The surface that this antibody covers is a mixed one. Strands and a neighboring loop offer greasy and aromatic side chains, while a helix end and several loops add a run of acidic glutamates. It belongs to an SMI1/KNR4 family protein from Eubacteriales, and the sequence shown may be one domain of it. The heavy chain sits mainly over the strands and a proline-phenylalanine loop, and the light chain over the helix end and the tail of the protein. Structures and changes in binding alike are computed predictions, and no measurement has confirmed them.

Target sequence: MKWLCCNTITKEIIEKVETDLSIIFPEDFIRIIEKCDRGYPIPNKIEIDGQEEILNNLVSFLEDEESYILRIMRETEFFPSSKLIPVAEDPFGNYYCYLLKDKAFKIVFWNHEDITKLKFVCNSFEELLSMLHE

Starting antibody, heavy-chain and light-chain variable domains: VH: EVQLVESGGGLVQPGGSLRLSCAASGYTFTFYPLHWVRQAPGKGLEWIGGIAPGYSQTIFSPKFKGRFTISADTSKNTAYLQMNSLRAEDTAVYYCARAGSFGKFDYWGQGTLVTVSS VL: DIQMTQSPSSLSASVGDRVTITCRASSSIYSYSVHWYQQKPGKAPKLLIYSTSTLQSGVPSRFSGSRSGTDFTLTISSLQPEDFATYYCQQFSSGWTFGQGTKVEIK

Backbone model:
């Protein structure tokens, strides 16, 4: 797997977000985000419920990025009410999110054109990345 | 700096076809979708459709599906709007626009005029 | 199809006035799915506000956006001579549909 246009960030930046949300991100996510904040993966195609989708880029923990995680959450009202925390976006305004349920961090796909139907994707960030193909 | 330049507009007779081009520069072409929007003289903006470059998938306004197609050539950083069976009401300035996060159209070209007349 | 109905169709105002333009969605749409554009004669549209209320970089702070129910509002707190233009809302909750536009004329 190859990554383009990554930001390298510190754990302190991630920990600030964890404190603000009162959560601890899974370690597999932290390891990637530290080195590839807002990164663009290659390959980036993924199959969800028999349909081809795109994972365009990871969210950013940097306030000045358009994909800044807290801006997305505020502007979508993902958290705390919906218990959604975005981890990646597609090209068309949809998000791959952690869904916080029973202390688990499962990954769902949120479609802005049908916000009532979350699609289950996988059980971890590492699994999400393993699903990407050419 | 991000730039989008439309070309290929002109005079065409009813029933004819025309292909418009949108040449993109100043950013990574495959990272952002491109959309086509038109504006008839004295009228408002009308969304046509969009494409994520490098993918076979497009999205269209139901009004234009079937007559218009959108494609892209990633080796040329260029998107295309193919318009078929043109009618007088297709007379408009045609813009291309880049979509950013949240589906916003953050950069636009200057437009190219299409006139459909006998 | 979701229709966005703008009001008023046109208005005249003096420099310094507060101007309010409203777009009403024909059905319930996602709260953060409306963008606002300014278009001056002979020019391409320019993004002002995205996600209902977020100001685009480089846009003056006199512009703001808000929502109440299905009504989305663009406000210019103190109209300037350069604000003479046509303003469009756009929803992206189902496709990318524009309102019909509001022409702002300065007295």
């Amino acid at each position: 797997m190859k990554w383009l246009c990554c930001n390298t960030i510190t754990k302190e930046i991630i920990e600030k977000v964890e404190t603000d949300l009162s959560i601890i991100f899974p370690e597999d996510f932290i390891r990637i985000i530290e080195k590839c904040d807002r990164g663009y993966p290659i390959p980036n195609k993924i199959e969800i419920d028999g349909q081809e989708e795109i994972l365009n880029n990871l969210v950013s923990f940097l306030e000045d990025e358009e994909s800044y995680i807290l801006r997305i959450m505020r502007e979508t009202e993902f958290f705390p009410s919906s218990k959604l925390i975005p981890v990646a976006e597609d090209p068309f305004g949809n998000y791959y999110c952690y869904l916080l349920k029973d202390k688990a961090f499962k990954i769902v796909f949120w479609n802005h054109e049908d916000i009532t139907k979350l699609k289950f994707v996988c059980n971890s960030f590492e699994e999400l990345l393993s699903m990407l193909h050419e | 700096e991000v730039q989008l330049v439309e070309s290929g507009g002109g005079l065409v007779q009813p029933g004819g076809s025309l292909r418009l081009s949108c040449a993109a520069s100043g950013y990574t072409f495959t990272f952002y979708p491109l959309h086509w929007v038109r504006q008839a003289p004295g009228k408002g903006l009308e969304w046509i459709g969009g494409i994520a470059p490098g993918y076979s998938q497009t999205i269209f306004s139901p009004k234009f599906k079937g007559r218009f197609t959108i494609s892209a050539d990633t080796s040329k950083n260029t998107a295309y709007l193919q318009m078929n069976s043109l009618r007088a009401e297709d007379t408009a300035v045609y813009y291309c626009a880049r979509a950013g996060s949240f589906g916003k159209f953050d950069y636009w070209g200057q437009g190219t005029l299409v006139t459909v007349s006998s | 199809d979701i229709q966005m109905t703008q009001s008023p169709s046109s208005l005249s105002a003096s420099v310094g006035d507060r101007v309010t333009i409203t777009c009403r969605a024909s059905s319930s749409i996602y709260s953060y799915s409306v963008h606002w554009y300014q278009q001056k004669p002979g020019k391409a549209p320019k993004l002002l506000i995205y996600s209902t209320s977020t100001l685009q970089s480089g846009v003056p702070s006199r512009f703001s956006g808000s929502r109440s129910g299905t009504d989305f509002t663009l406000t210019i707190s103190s109209l300037q001579p350069e604000d003479f233009a046509t303003y469009y809302c756009q929803q992206f909750s189902s496709g990318w549909t524009f309102g019909q536009g509001t022409k702002v004329e300065i007295k």

Residues are numbered sequentially along each chain shown, not by an antibody scheme. In the starting model, heavy-chain F31 lies on target L4, C5 and Y40, while heavy-chain P33 and A52 hold target P91 and F92. Heavy-chain K104 forms a salt bridge with target E66. On the other side, light-chain Y30 and Y32 meet target T76 and its neighbors, and light-chain F92 rests on target H112. This antibody is the first template, and each design below is compared with the best one so far.

The first design carries the heavy-chain substitution F31Y, and its predicted effect is negative, so the template stays. In CDR-H1, F31 packs against target L4, C5 and Y40, and its backbone hydrogen-bonds to target N56. The model gives no reliable placement for Y31. Tyrosine keeps the ring but adds a hydroxyl, which may sit poorly in such a greasy spot.

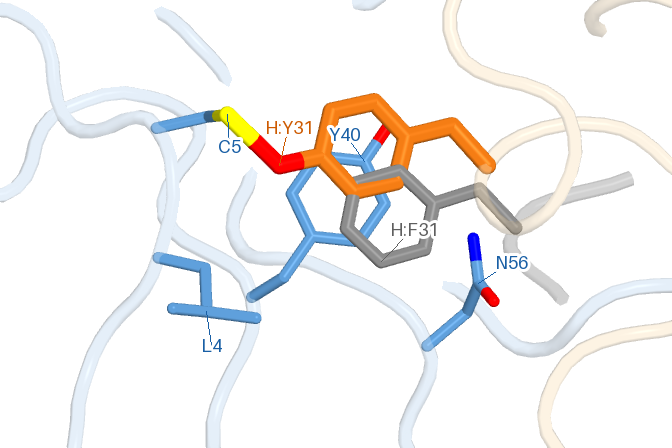
Close-up of heavy-chain F31Y with target residues L4, C5, Y40 and N56; the old side chain is gray, the new one orange and the target blue. Dashes in these pictures mark polar contacts in a single prediction; only those that persist from model to model count as bonds in the text.

Next come heavy-chain F31V and light-chain Y32H, made together. The pair is expected to be a much weaker binder, and neither substitution is kept. F31 has the contacts just described; in CDR-L1, Y32 packs on target E75, T76 and E77 and hydrogen-bonds to E77. Neither new side chain is placed with confidence. Valine is smaller than phenylalanine and would probably cover less of the greasy patch, but the two effects cannot be separated.

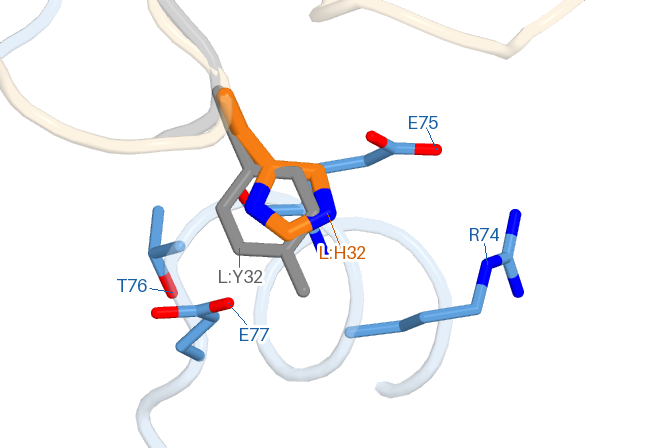
Close-up of light-chain Y32H with target residues R74, E75, T76 and E77.

Light-chain S31I, also in CDR-L1, is expected to be a stronger binder and becomes the template. The serine has no lasting contact with the target, whereas I31 packs on target E77. Its neighbor, light-chain Y30, gives up target W110 and I115 in exchange. The gain plausibly comes from the larger side chain reaching a surface that serine leaves uncovered.

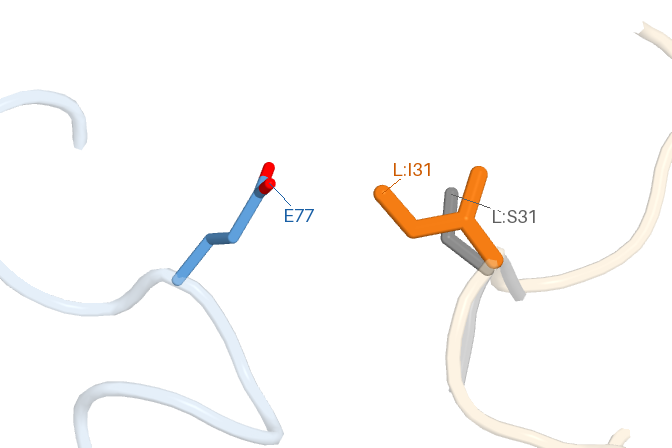
Close-up of light-chain S31I with target residue E77.

In CDR-H2, heavy-chain Q57F has a strongly negative predicted effect and is dropped. Q57 makes no steady contact in this template, and F57 cannot be placed reliably. The contacts therefore offer no explanation for the size of the loss.

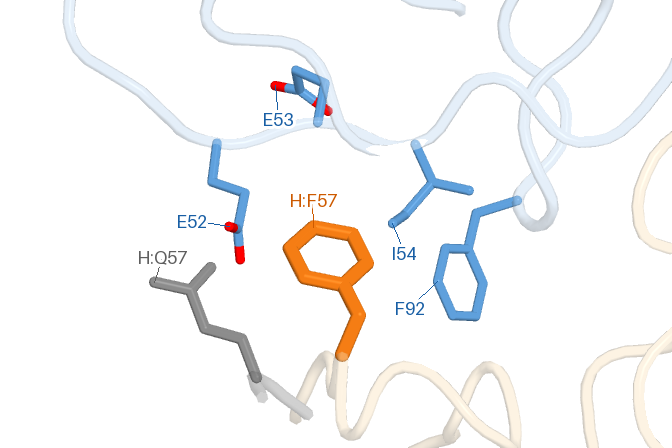
Close-up of heavy-chain Q57F with target residues E52, E53, I54 and F92.

Heavy-chain S101D, in CDR-H3, is expected to be a much weaker binder, so the template is unchanged. S101 packs on target E66. D101 still touches E66, adds S67, and its side chain hydrogen-bonds to the S67 backbone, but it also brings a negative charge close to target E66 and E89. Repulsion between like charges is the likely cost, and it seems to outweigh the new hydrogen bond and a few added contacts elsewhere.

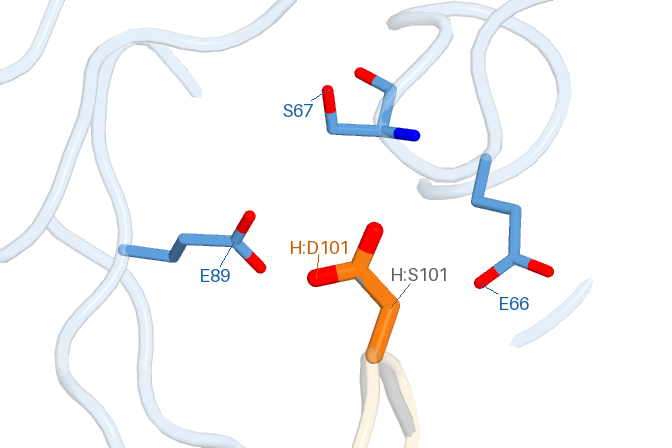
Close-up of heavy-chain S101D with target residues E66, S67 and E89.

The next design joins heavy-chain F31E to light-chain F92S. Its predicted effect is strongly negative, and the template carries on without either. F31 still covers target L4, C5 and Y40; in CDR-L3, light-chain F92 packs on target G93 and H112, and its backbone hydrogen-bonds to H112. Both replacements lack a trustworthy position. A charged glutamate is probably a poor substitute for a ring against greasy residues, though the share of the loss due to each change is unknown.

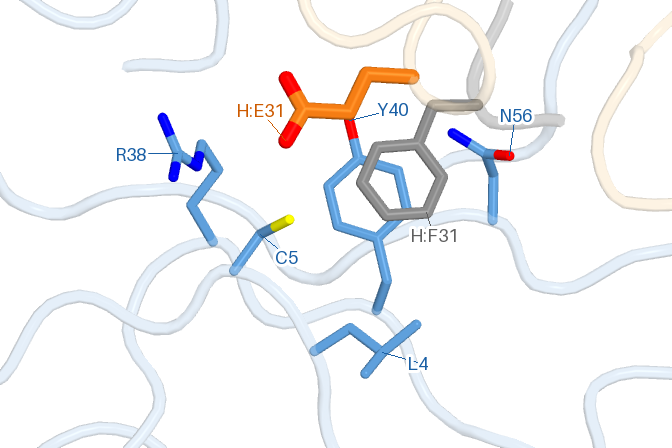
Close-up of heavy-chain F31E with target residues L4, C5, R38, Y40 and N56.

Heavy-chain S101L and light-chain F92G are then tried as a pair, and together they are expected to make a much weaker binder. The template is kept. S101 packs on target E66, and light-chain F92 lies on target G93 and H112. The model is unsure of both new residues. Glycine has no side chain with which to replace the phenylalanine's packing, which may contribute, but the result cannot be assigned to either position.

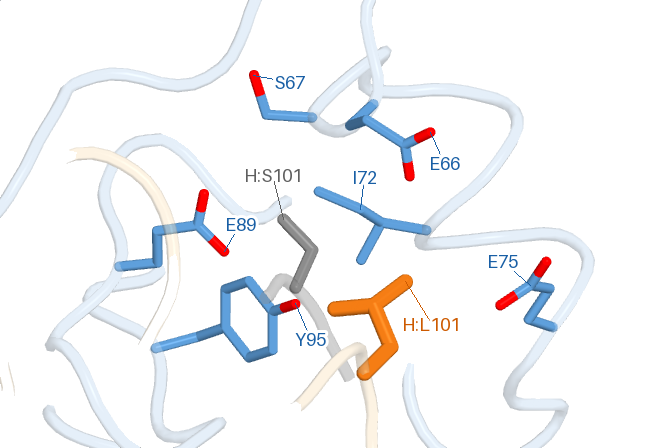
Close-up of heavy-chain S101L with target residues E66, S67, I72, E75, E89 and Y95.

For heavy-chain S56W, in CDR-H2, the predicted effect is negative and the serine stays. Neither the serine nor the tryptophan holds a steady contact with the target. Light-chain Y30 even regains target W110, and light-chain Y32 regains T76. Nothing in these contacts accounts for the loss.

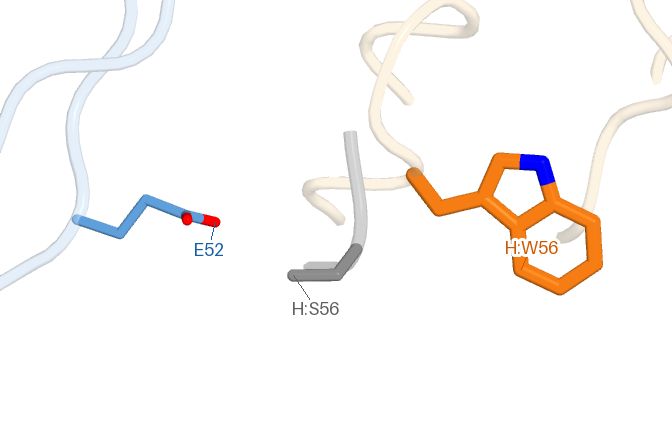
Close-up of heavy-chain S56W with target residue E52.

Light-chain Y32F is expected to be a stronger binder, and it joins the template. In the current model Y32 packs on target E75 and E77; F32 spreads over R74, E75, T76 and E77, while light-chain Y30 adds W110. The substitution removes only a hydroxyl, so the ring's broader packing is the likeliest source of the gain.

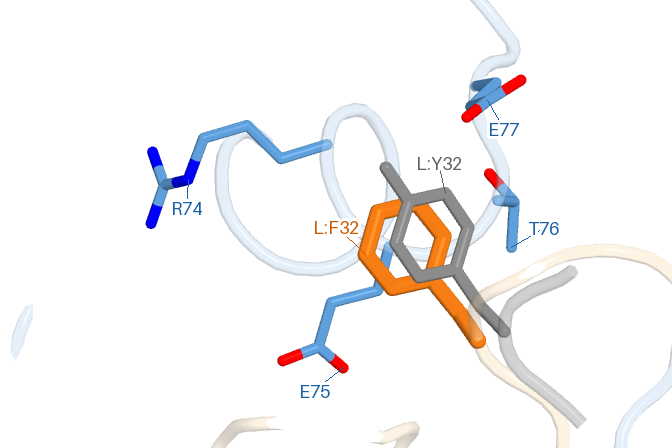
Close-up of light-chain Y32F with target residues R74, E75, T76 and E77.

Back in CDR-H2, the predicted effect of heavy-chain Y55Q is positive, and Q55 is carried forward. Y55 hydrogen-bonds to target N44 and packs on N44, K45 and I54. Q55 keeps the hydrogen bond and the packing on K45 and I54. Nearby, the side chain of heavy-chain Q57 now hydrogen-bonds to the backbone of target E52 and packs on I54. A polar, uncharged side chain appears to serve this spot without needing the tyrosine's ring.

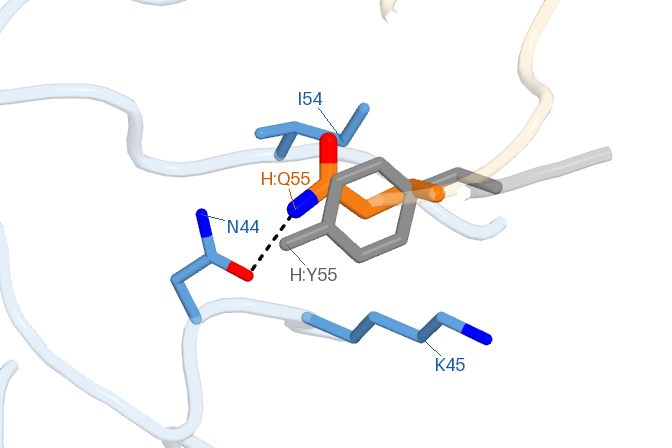
Close-up of heavy-chain Y55Q with target residues N44, K45 and I54.

Light-chain Y30S is also expected to be a stronger binder, and it updates the template. Y30 has only marginal contact with target E75, E77 and I115, and S30 keeps just a slight touch on E75. So little was held by the tyrosine that its loss should cost little, but the contacts do not show where the improvement comes from.

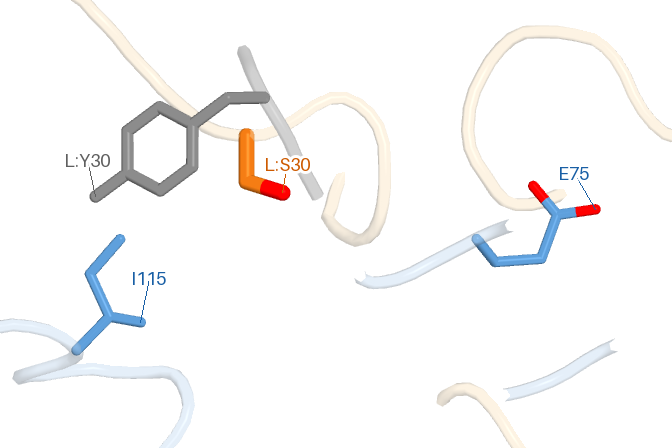
Close-up of light-chain Y30S with target residues E75 and I115.

With heavy-chain F31I the predicted effect is negative, and F31 remains. I31 preserves the packing on target Y40 and the backbone hydrogen bond to N56 but loses L4 and C5. Elsewhere, heavy-chain Q57 loses its hydrogen bond to E52, light-chain I31 leaves E77 and light-chain F32 leaves Y95, against small gains by light-chain Y50 and S51. Isoleucine is greasy too, but it is smaller and has no ring, which probably explains the thinner coverage.

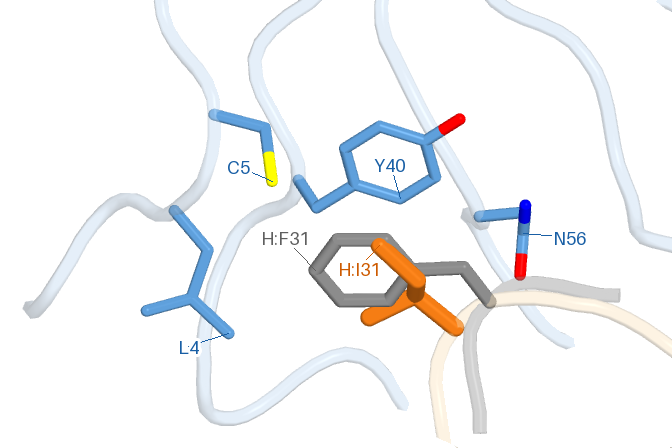
Close-up of heavy-chain F31I with target residues L4, C5, Y40 and N56.

Heavy-chain T30I and Q57F now go in together, and the pair is expected to be a stronger binder; both enter the template. T30 only grazes target N56, whereas I30 packs on L4 and Y40. F57 gives up the hydrogen bond to the E52 backbone but still packs on I54 and F92. Heavy-chain F31 shifts from L4 toward R38 and N57, and heavy-chain T28 reaches C5. Added greasy contact is a reasonable explanation. Q57F fared badly alone in an earlier template, so its success here may depend on T30I or on the other changes made since.

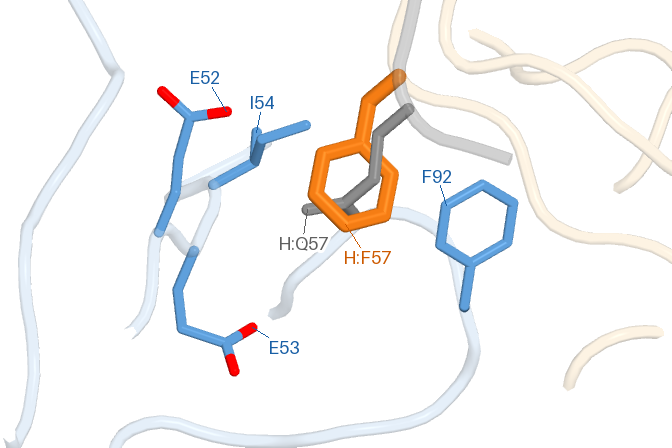
Close-up of heavy-chain Q57F with target residues E52, E53, I54 and F92.

Light-chain S93E, in CDR-L3, is expected to be a weaker binder and is not adopted. Serine and glutamate alike make only slight contact with target H112 and E113. Across the interface, heavy-chain I30 loses L4 and Y40, and heavy-chain T28 loses C5, while heavy-chain F31 regains L4. Placing a negative charge near acidic E113 may be unfavorable.

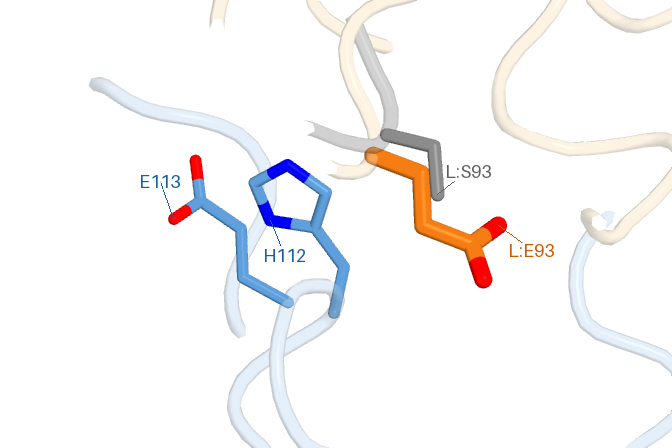
Close-up of light-chain S93E with target residues H112 and E113.

Two tryptophans follow, heavy-chain P33W and Q55W. Their combined predicted effect is strongly negative, and the template keeps P33 and Q55. P33 packs on target P91 and F92; Q55 hydrogen-bonds to Y40 and N44 and packs on K45 and I54. Neither tryptophan has a dependable position in the model. Such bulky side chains may simply not fit, but which of them does the damage is unclear.

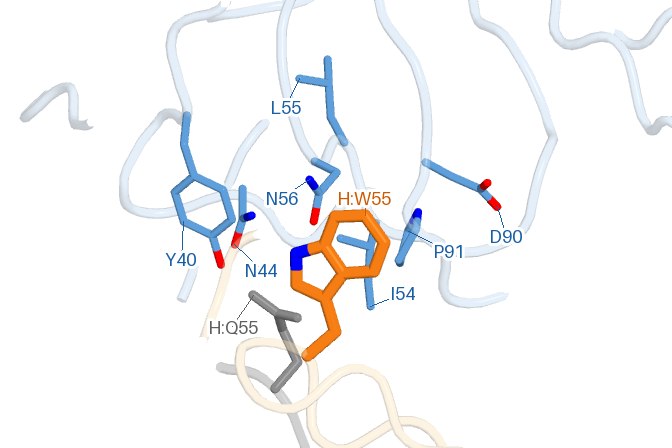
Close-up of heavy-chain Q55W, laid onto the earlier design's pose, with target residues Y40, N44, I54, L55, N56, D90 and P91.

Heavy-chain P33M, made alone, is expected to be a much weaker binder, so P33 stays. M33 still packs on target P91 and F92, yet the whole pose shifts. Heavy-chain H35, A52 and I59 all lose F92, while new polar contacts form, including a salt bridge from heavy-chain R98 to target E66. The longer methionine probably disturbs the close packing around F92, and the new contacts do not make up for it.

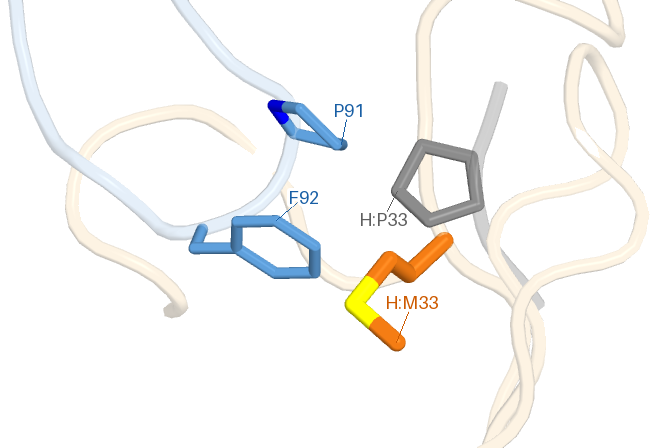
Close-up of heavy-chain P33M with target residues P91 and F92.

The best design overall is therefore the template carrying heavy-chain T30I, Y55Q and Q57F with light-chain Y30S, S31I and Y32F. It is predicted to bind far more strongly than the starting antibody.

Best design, heavy-chain and light-chain variable domains: VH: EVQLVESGGGLVQPGGSLRLSCAASGYTFIFYPLHWVRQAPGKGLEWIGGIAPGQSFTIFSPKFKGRFTISADTSKNTAYLQMNSLRAEDTAVYYCARAGSFGKFDYWGQGTLVTVSS VL: DIQMTQSPSSLSASVGDRVTITCRASSSISIFSVHWYQQKPGKAPKLLIYSTSTLQSGVPSRFSGSRSGTDFTLTISSLQPEDFATYYCQQFSSGWTFGQGTKVEIK

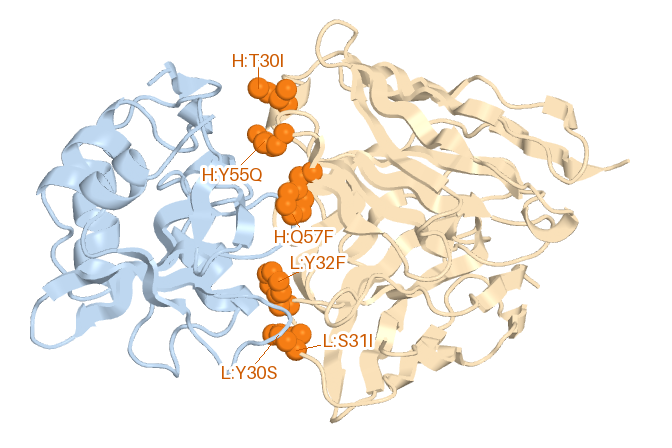
The whole complex, with the target pale blue, the binder pale orange and the side chains that differ from the start shown as orange spheres.

What this target wants, as far as the predictions go, is a greasy heavy-chain core with selected polar contacts around it. At heavy-chain 31 they favor phenylalanine over target C5 and Y40: tyrosine and isoleucine each fare worse alone, and valine and glutamate fail in pairs. Heavy-chain 33 favors the compact proline against P91 and F92, since methionine does badly alone and tryptophan in a pair. Isoleucine at heavy-chain 30 and phenylalanine at 57 are favored together, but phenylalanine at 57 is not a safe choice in every background. Heavy-chain 55 suits glutamine, which is polar and uncharged, near N44 and K45.

Around target E66 and E89, the predictions favor a small serine at heavy-chain 101 and warn against an acid there; leucine is doubtful, having failed only in a pair. Heavy-chain K104, never varied, makes a fitting salt bridge with E66. On the light chain, they favor isoleucine at 31 and phenylalanine at 32 over the E75 to E77 stretch, with a small serine sufficient at 30. Light-chain F92 looks worth keeping against H112, although it was changed only alongside other residues, and a glutamate at light-chain 93, near E113, is best avoided.